The target was a GNAT superfamily N-acetyltransferase from Actinomycetes.

Target sequence: MSDIKIRRTVETDIPTVLKMGDDAVSWLVSQGRTGQWGEKPWTGNQAITQKMHARLTTCEFYLAEIDGEPAGALAVSREAQPYVAVAEEPELYVQFLITAGAFRGHGVGARLLAHARERAEAWGVAQVRVDCYAGDDRKLVAFYVSQGFAPIETFTVGEKNWPGQLLGYRL

Starting minibinder sequence: MKLTKEERELLKKEFPNISVYPAVDEEDAEEIIKLFSKKPNYKLIVIAEDEDGYLYVIYIKLKKQ

Co-folded model of the target and the binder:
Amino acid sequence: MSDIKIRRTVETDIPTVLKMGDDAVSWLVSQGRTGQWGEKPWTGNQAITQKMHARLTTCEFYLAEIDGEPAGALAVSREAQPYVAVAEEPELYVQFLITAGAFRGHGVGARLLAHARERAEAWGVAQVRVDCYAGDDRKLVAFYVSQGFAPIETFTVGEKNWPGQLLGYRL
Amino acid sequence: MKLTKEERELLKKEFPNISVYPAVDEEDAEEIIKLFSKKPNYKLIVIAEDEDGYLYVIYIKLKKQ
Repeated sequence: MSDIKIRRTVETDIPTVLKMGDDAVSWLVSQGRTGQWGEKPWTGNQAITQKMHARLTTCEFYLAEIDGEPAGALAVSREAQPYVAVAEEPELYVQFLITAGAFRGHGVGARLLAHARERAEAWGVAQVRVDCYAGDDRKLVAFYVSQGFAPIETFTVGEKNWPGQLLGYRL
Repeated sequence: MKLTKEERELLKKEFPNISVYPAVDEEDAEEIIKLFSKKPNYKLIVIAEDEDGYLYVIYIKLKKQ
């Protein structure tokens, strides 16, 4: 059984997180799935890099490791994304979740979501919320549902109508 | 306006009802403001830049009426 270790992300981890994104985008493209994260690598992308650095001070930002190798990352905060409905009760919002392709099938996403629920309990909030891409036959929605999240509402973002699903987990 | 990371943390500590939203540039900041114009009980305080040049949109959440 792989032992997934979770620690705080530090500034020197940012290139590693960006590389996970590069690999994820590359994999999605190889599957014909360009609606979630497009086709451009994250490394060298100024906007994506700035957002990752911002998470160091605006979120609890975590790195998951298996045998010292980066396996995934999670950023959580008390504030939802601007484009989703305001929560009626205090929440932990999952701002960012990624798993490394090299560890596909190792349960890293589930472990990171379990960590998010543990943090939400420590914060004393009523719920965990997350949004995800709702395209690609709703594969990401199905993942969160398998983890106990319930769909709340659909929405679109931007002029390209990026399809989103907001989901919640009550504590 | 300039607001260091330390000053921002102090503000959050003193005023727990503020919300901090990072923006990648001024256009993103304006879009965040547009989205919040539709939300009740939020008032824009400032668009701030930290010592690393990163932008943040800072809101205060007012009490429900």

All the structures and outcomes described here were predicted by computation, and none was measured in an experiment.

The first variant, R8Q, was predicted to weaken binding sharply. In the starting design, Arg8 reached from the binder's first helix to hydrogen-bond with Thr57, on a helix of the target. Glutamine can also form hydrogen bonds, though it is shorter and uncharged. This variant could not be placed reliably on the target, so the cause stayed unclear, and the starting design remained the current lead.

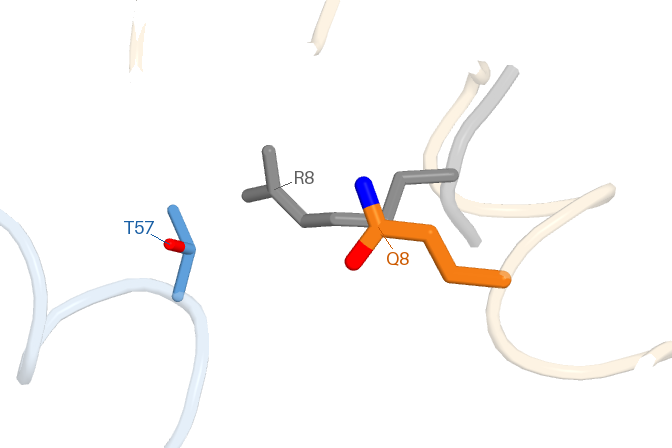
R8Q is shown with the old side chain in gray, the new one in orange and the target's Thr57 in blue. Dashes in these pictures mark polar contacts in a single prediction; some don't hold up in repeat predictions, and the text doesn't count them.

The pair E9K/S19R was favored by the calculation and became the current lead. In the binder's first helix, Glu9 had only grazed the target's Thr57, whereas Lys9 rested against it. In the first strand, Arg19 traded serine's hydrogen bond to the target's Glu79 for packing, and the backbone of binder Val20 gained a hydrogen bond to that glutamate. Added positive charge may have suited this acidic spot, but neither mutation could be credited alone.

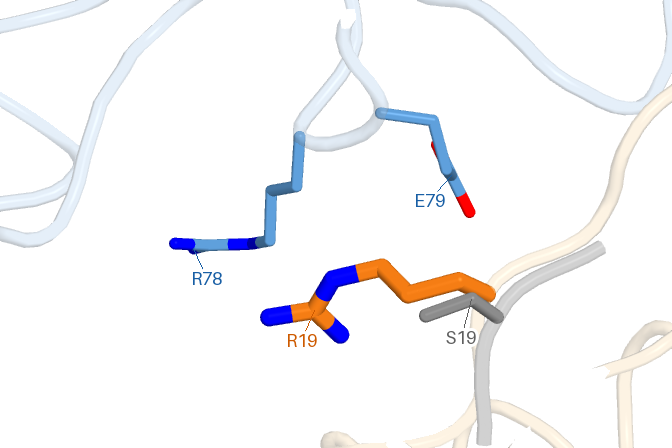
The S19R mutation is shown beside the target's Arg78 and Glu79.

R8K/R19I was computed to be strongly unfavorable and was dropped. In the current lead, binder Arg8 hydrogen-bonded to the target's Thr57, and binder Arg19 lay along the target's Glu79. Lysine kept the charge at one site, while isoleucine removed it at the other. With no trustworthy model of the complex, the two effects could not be separated.

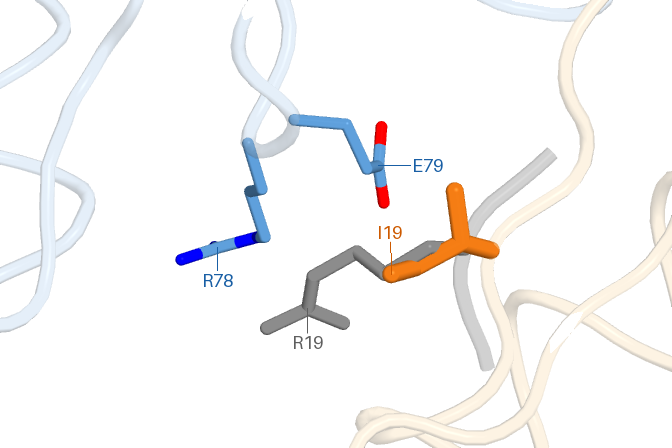
R19I appears with Arg78 and Glu79 of the target.

K5M/Y54H was expected to reduce affinity greatly, leaving the current lead in place. Lys5, in the binder's first helix, had leaned on the target's Thr57, and Tyr54, in its third strand, had covered the target's Gln50 and His53. Methionine removed a charge and histidine offered a smaller ring. Either could have mattered, since the variant had no dependable bound arrangement to inspect.

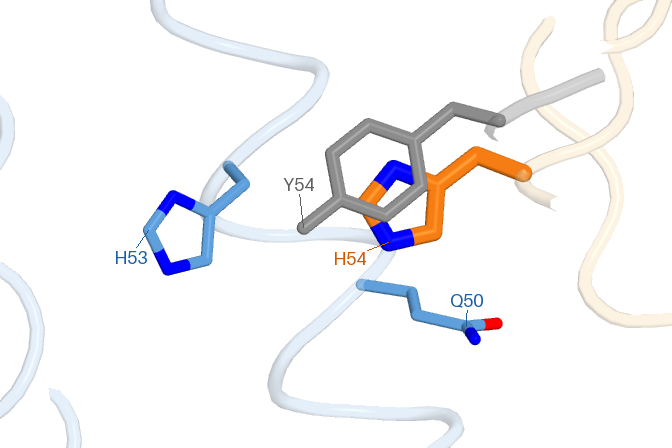
Y54H is drawn next to the target's Gln50 and His53.

The single mutation F36M was predicted to strengthen binding substantially, and it joined the current lead. From the binder's second helix, both phenylalanine and methionine pressed against Pro82, in a target loop, and with methionine present the binder's Lys39 also reached that proline. A flexible nonpolar chain may have fitted around the proline better than a rigid aromatic ring, leaving room for a neighbor to close in.

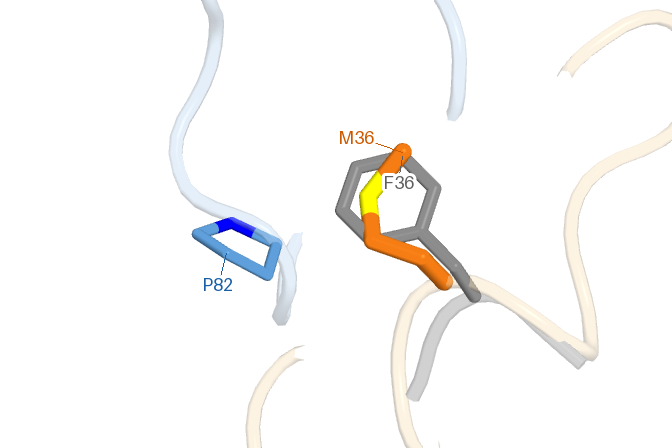
F36M is seen alongside Pro82 of the target.

The calculation heavily disfavored P22I/I32K, which was set aside. Pro22, in the binder's first strand, had sat against the target's Ala54, and Ile32, in its second helix, against the target's Pro82. The variant's position on the target was uncertain. Losing proline's backbone constraint or bringing a charge into a nonpolar contact could each have been costly, but neither was tested separately.

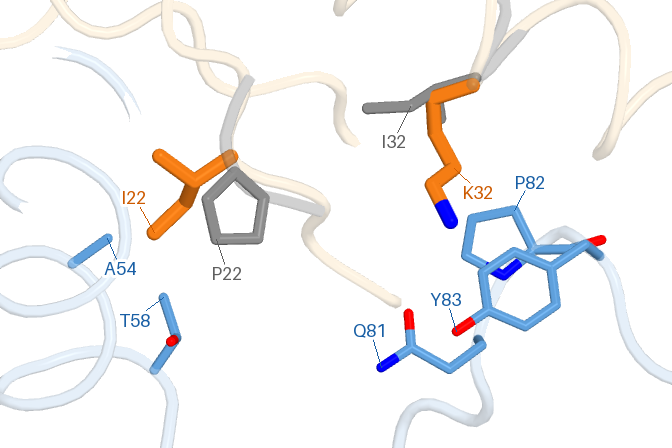
P22I/I32K is overlaid on the earlier design's pose, with target residues Ala54, Thr58, Gln81, Pro82 and Tyr83.

With K39F/Y56F, binding was predicted to weaken markedly, and the current lead stood. Lys39, in a binder loop, had hydrogen-bonded to the backbone of the target's Pro82 and Val84 while touching Pro82 and Val86. Binder Tyr56, in the third strand, had met the target's Ala54 and Thr58. No convincing complex emerged. A phenylalanine side chain cannot replace lysine's hydrogen bonds, which offered one explanation, although the loss of tyrosine's hydroxyl could also have contributed.

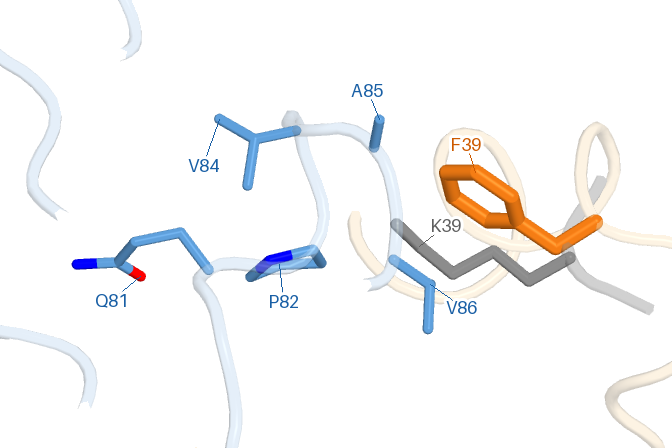
K39F is shown among the target's Gln81, Pro82, Val84, Ala85 and Val86.

I18R, in the binder's first strand, was computed to be highly unfavorable and was not kept. Ile18 had only brushed the target's Glu79, and arginine found no lasting partner. Binder Arg19 gained a salt bridge to Glu79, and binder Lys39 a hydrogen bond to the target's Gln81 backbone. However, the binder's Lys12 lost its own bridge to Glu79, and its Lys5 and Arg8 let go of the target's Thr57. The isoleucine may therefore have helped to position the first helix.

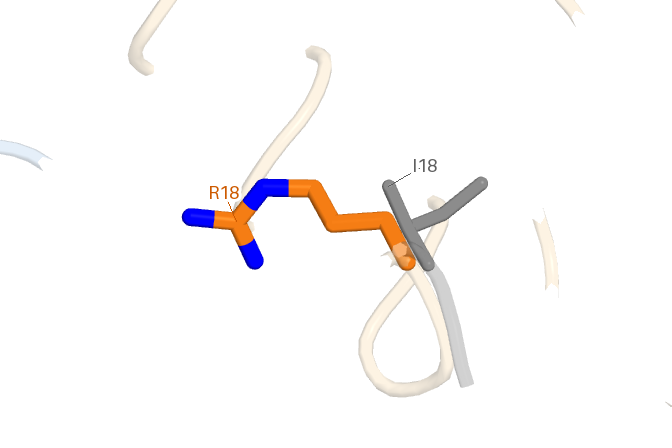
I18R is shown alone, with no target residue near enough to draw.

Y21E was expected to reduce affinity by a wide margin and was discarded. Tyr21, in the binder's first strand, had spanned the target's Glu79 and Pro82, whereas glutamate reached only the proline. Binder Arg19 left the target's Arg78 and hydrogen-bonded to its Ala80 backbone, while the binder's Lys5 and Lys12 lost the target's Thr57 and Glu79, respectively. Removing a broad ring and placing a negative charge near Glu79 probably both hurt.

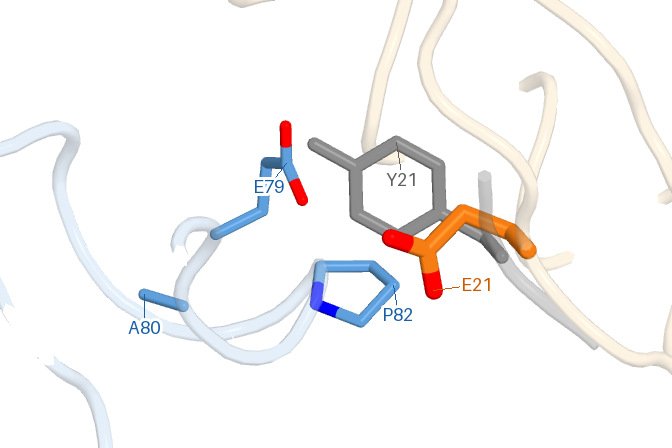
Y21E appears beside the target's Glu79, Ala80 and Pro82.

K61L was expected to enhance affinity and was carried into the current lead. Lys61, in the binder's third strand, had made only glancing contact with the target's Ala87, and leucine made no persistent contact at all. Elsewhere, the backbone of binder Val24 gained a hydrogen bond to the target's Gln50. The benefit thus seemed indirect, perhaps arising from a small change in how the binder folded or sat.

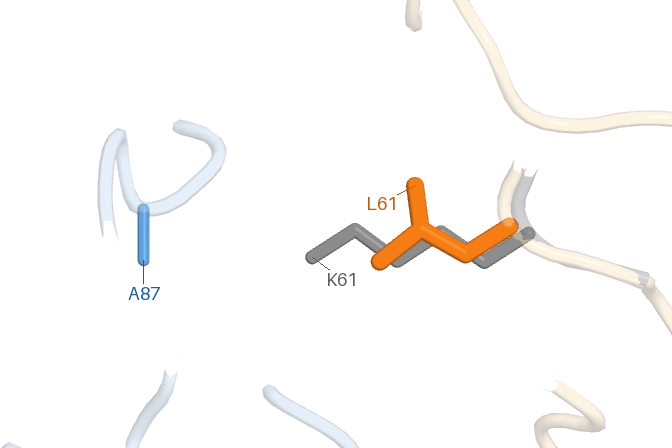
K61L is drawn with Ala87 of the target.

For K9R, predicted binding was essentially unchanged, so the current lead kept its lysine. Lys9, in the binder's first helix, had rested on the target's Thr57, while arginine did not engage the target consistently. That contact appeared dispensable, at least when the positive charge was retained.

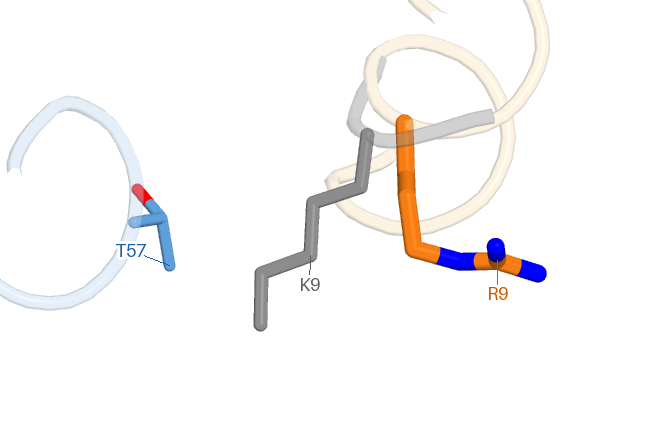
K9R is seen near the target's Thr57.

R19S/V20F, in the binder's first strand, was strongly disfavored by the calculation and went no further. Serine recovered its hydrogen bond to the target's Glu79 but lacked arginine's contact with the target's Arg78. Phe20 lost valine's backbone hydrogen bond to Glu79 and scarcely reached the target's Thr58. Although binder Lys39 gained a bond to the target's Gln81 backbone, the binder's Lys5 parted from target Thr57 and its Val24 lost the bond to target Gln50. The bulky ring may have displaced the strand, but its effect was not isolated.

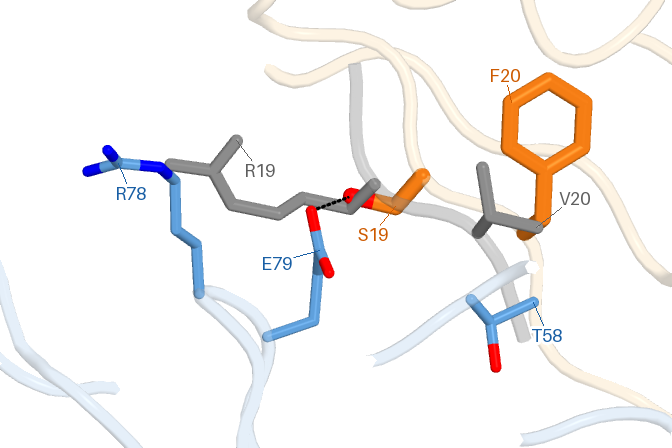
R19S/V20F is shown with the target's Thr58, Arg78 and Glu79.

R8I was computed to be favorable, and this variant became the current lead. Isoleucine replaced arginine's hydrogen bond to the target's Thr57 with packing against the same residue. The binder's Lys12 and Val20 now touched the target's Thr58, and its Tyr56 touched Thr57, although a salt bridge between binder Asp28 and target Lys51 disappeared. Threonine carries a methyl group as well as a hydroxyl, so a compact nonpolar partner may have allowed a snug fit that the polar glutamine had not.

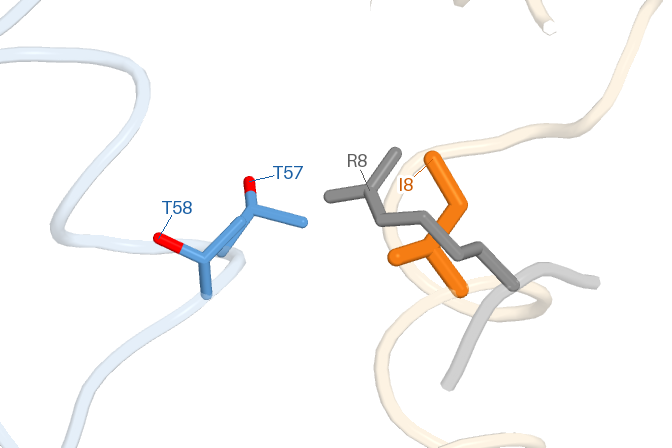
R8I appears next to Thr57 and Thr58 of the target.

R19D/M36I was predicted to weaken binding severely and was rejected. Binder Arg19 had lain against the target's Arg78 and Glu79, hydrogen-bonding to the Arg78 backbone, while binder Met36 had covered the target's Pro82. The variant could not be positioned with any certainty. Aspartate might have been repelled by Glu79, and branched isoleucine might have fitted the proline poorly, but their shares remained unknown.

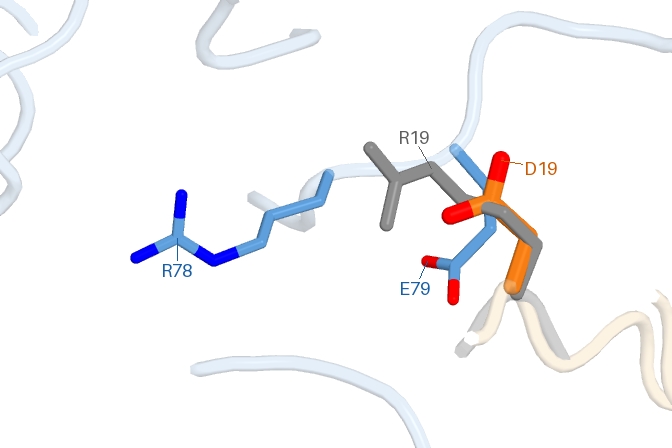
R19D is superimposed on the earlier design's pose, beside the target's Arg78 and Glu79.

On its own, R19I was expected to reduce affinity, and arginine stayed. Isoleucine still touched the target's Glu79 but lost both the packing and the backbone hydrogen bond at its Arg78. Binder Tyr21 gained a bond to the target's Ala80 backbone, yet binder Val20 lost its bond to Glu79, and the binder's Pro22 and Lys39 no longer rested on the target's Lys51 and Pro82, respectively. A shorter, branched side chain seemed less able to follow this target loop.

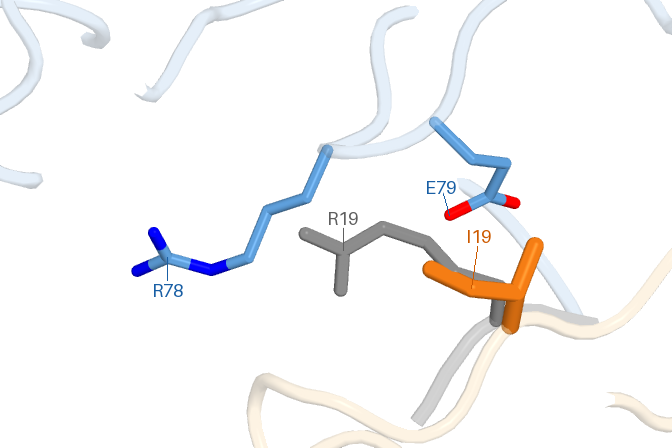
R19I is drawn alongside the target's Arg78 and Glu79.

The calculation was indifferent to Y54N, and the current lead retained tyrosine. In the binder's third strand, the ring's contacts with the target's Gln50 and His53 gave way to a hydrogen bond from asparagine to Gln50. The binder's Val20 and Pro22 also drew away from the target's Thr58 and Lys51, respectively. The new polar interaction may have offset the lost packing.

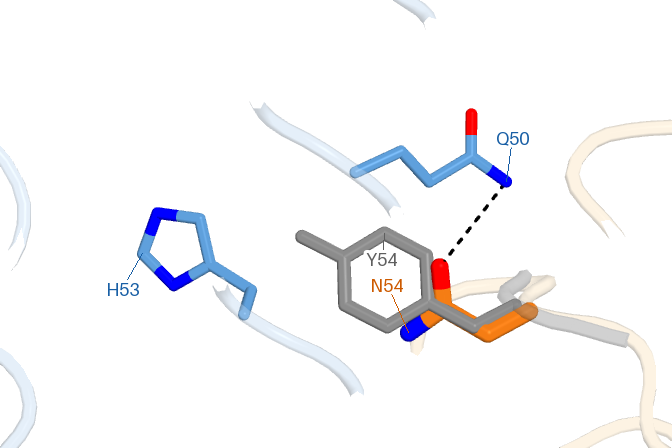
Y54N is shown with Gln50 and His53 of the target.

V20H was computed to be very unfavorable and was not adopted. Val20, in the binder's first strand, had linked two parts of the target, touching Thr58 on the helix and hydrogen-bonding through its backbone to Glu79 in the loop. Histidine yielded no reliable bound structure, possibly because its larger, more polar ring did not fit that junction.

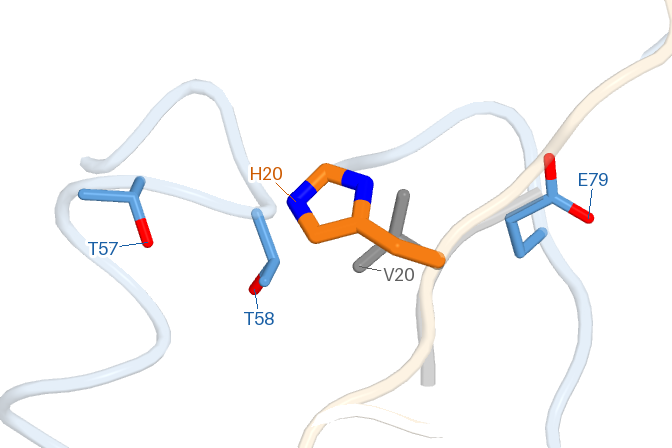
V20H is seen among the target's Thr57, Thr58 and Glu79.

R19M was expected to leave affinity about the same, so the current lead was unchanged. Methionine kept contact with the target's Glu79 but not its Arg78, which the binder's Pro16 now touched instead, and binder Pro22 lost the target's Lys51. Since methionine was tolerated where isoleucine had fared worse, length and flexibility may have mattered more here than positive charge.

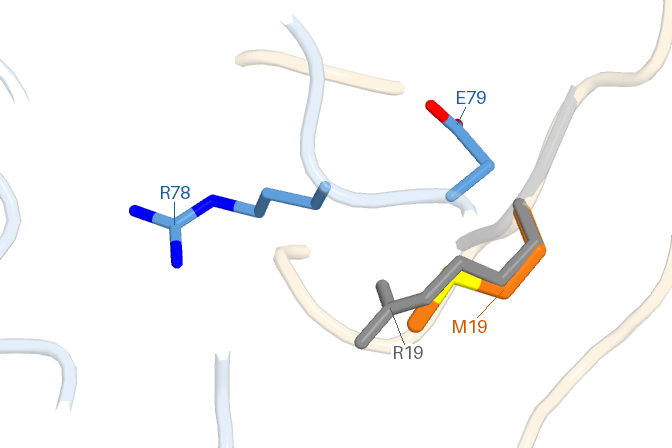
R19M appears beside the target's Arg78 and Glu79.

K12L/I18N was predicted to weaken binding considerably and was left behind. Lys12, in the binder's first helix, had touched the target's Thr58 and formed a salt bridge with its Glu79, which binder Ile18 had only skimmed. Neither replacement held on to the target. The binder's Ile8, Arg19 and Pro22 also lost packing against the target's Thr57, Arg78 and Lys51, respectively, though binder Asp28 regained its bridge to Lys51 and binder Tyr56 met target Ala54. Losing the Glu79 salt bridge was a plausible cause, but so was disturbing position 18.

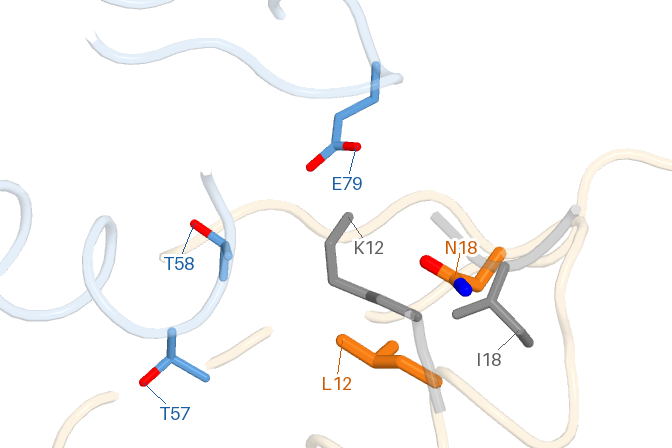
K12L/I18N is drawn with the target's Thr57, Thr58 and Glu79.

The best design overall carried R8I/E9K/S19R/F36M/K61L. It was predicted to bind far more strongly than the starting design, and its interface was modelled with confidence.

Final minibinder sequence: MKLTKEEIKLLKKEFPNIRVYPAVDEEDAEEIIKLMSKKPNYKLIVIAEDEDGYLYVIYILLKKQ

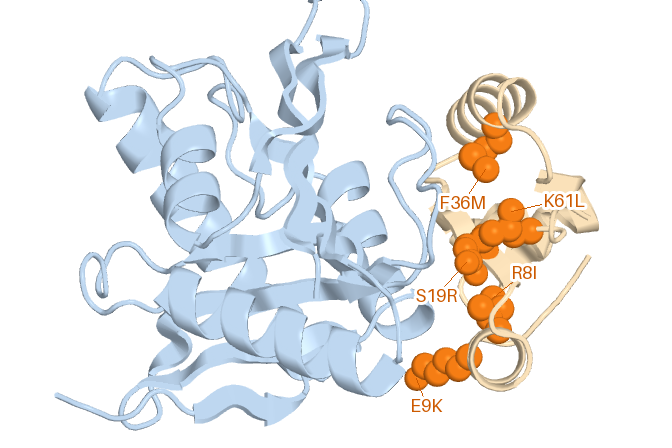
The whole final complex is shown with the target in pale blue, the binder in pale orange and the side chains that differ from the start as orange spheres.

Taken together, the predictions favored a binder that held both the target helix bearing Thr57 and Thr58 and the target loop from Arg78 to Val86. Against the helix, they preferred compact nonpolar side chains, with isoleucine at binder position 8 and valine at 20. The binder's Pro22, Val24 and Tyr56 extended that surface, while position 9 accepted lysine or arginine and position 54 tyrosine or asparagine. Near the target's Glu79, the favored design supplied a salt bridge from Lys12, a backbone hydrogen bond from Val20, the ring of Tyr21 and a long, flexible side chain at 19. Around the target's Pro82, it placed nonpolar Ile32, Leu35 and Met36, with methionine much preferred to phenylalanine, and used Lys39 to bond to the loop's backbone. Away from direct contact, leucine was preferred to lysine at binder position 61.

The predictions argued against glutamine at binder position 8, arginine at 18, isoleucine at 19, histidine at 20 and glutamate at 21. They also suggested caution in removing the binder's Lys12 or Lys39, or in putting a charge at position 32, although those mutations were disfavored only in combination with others.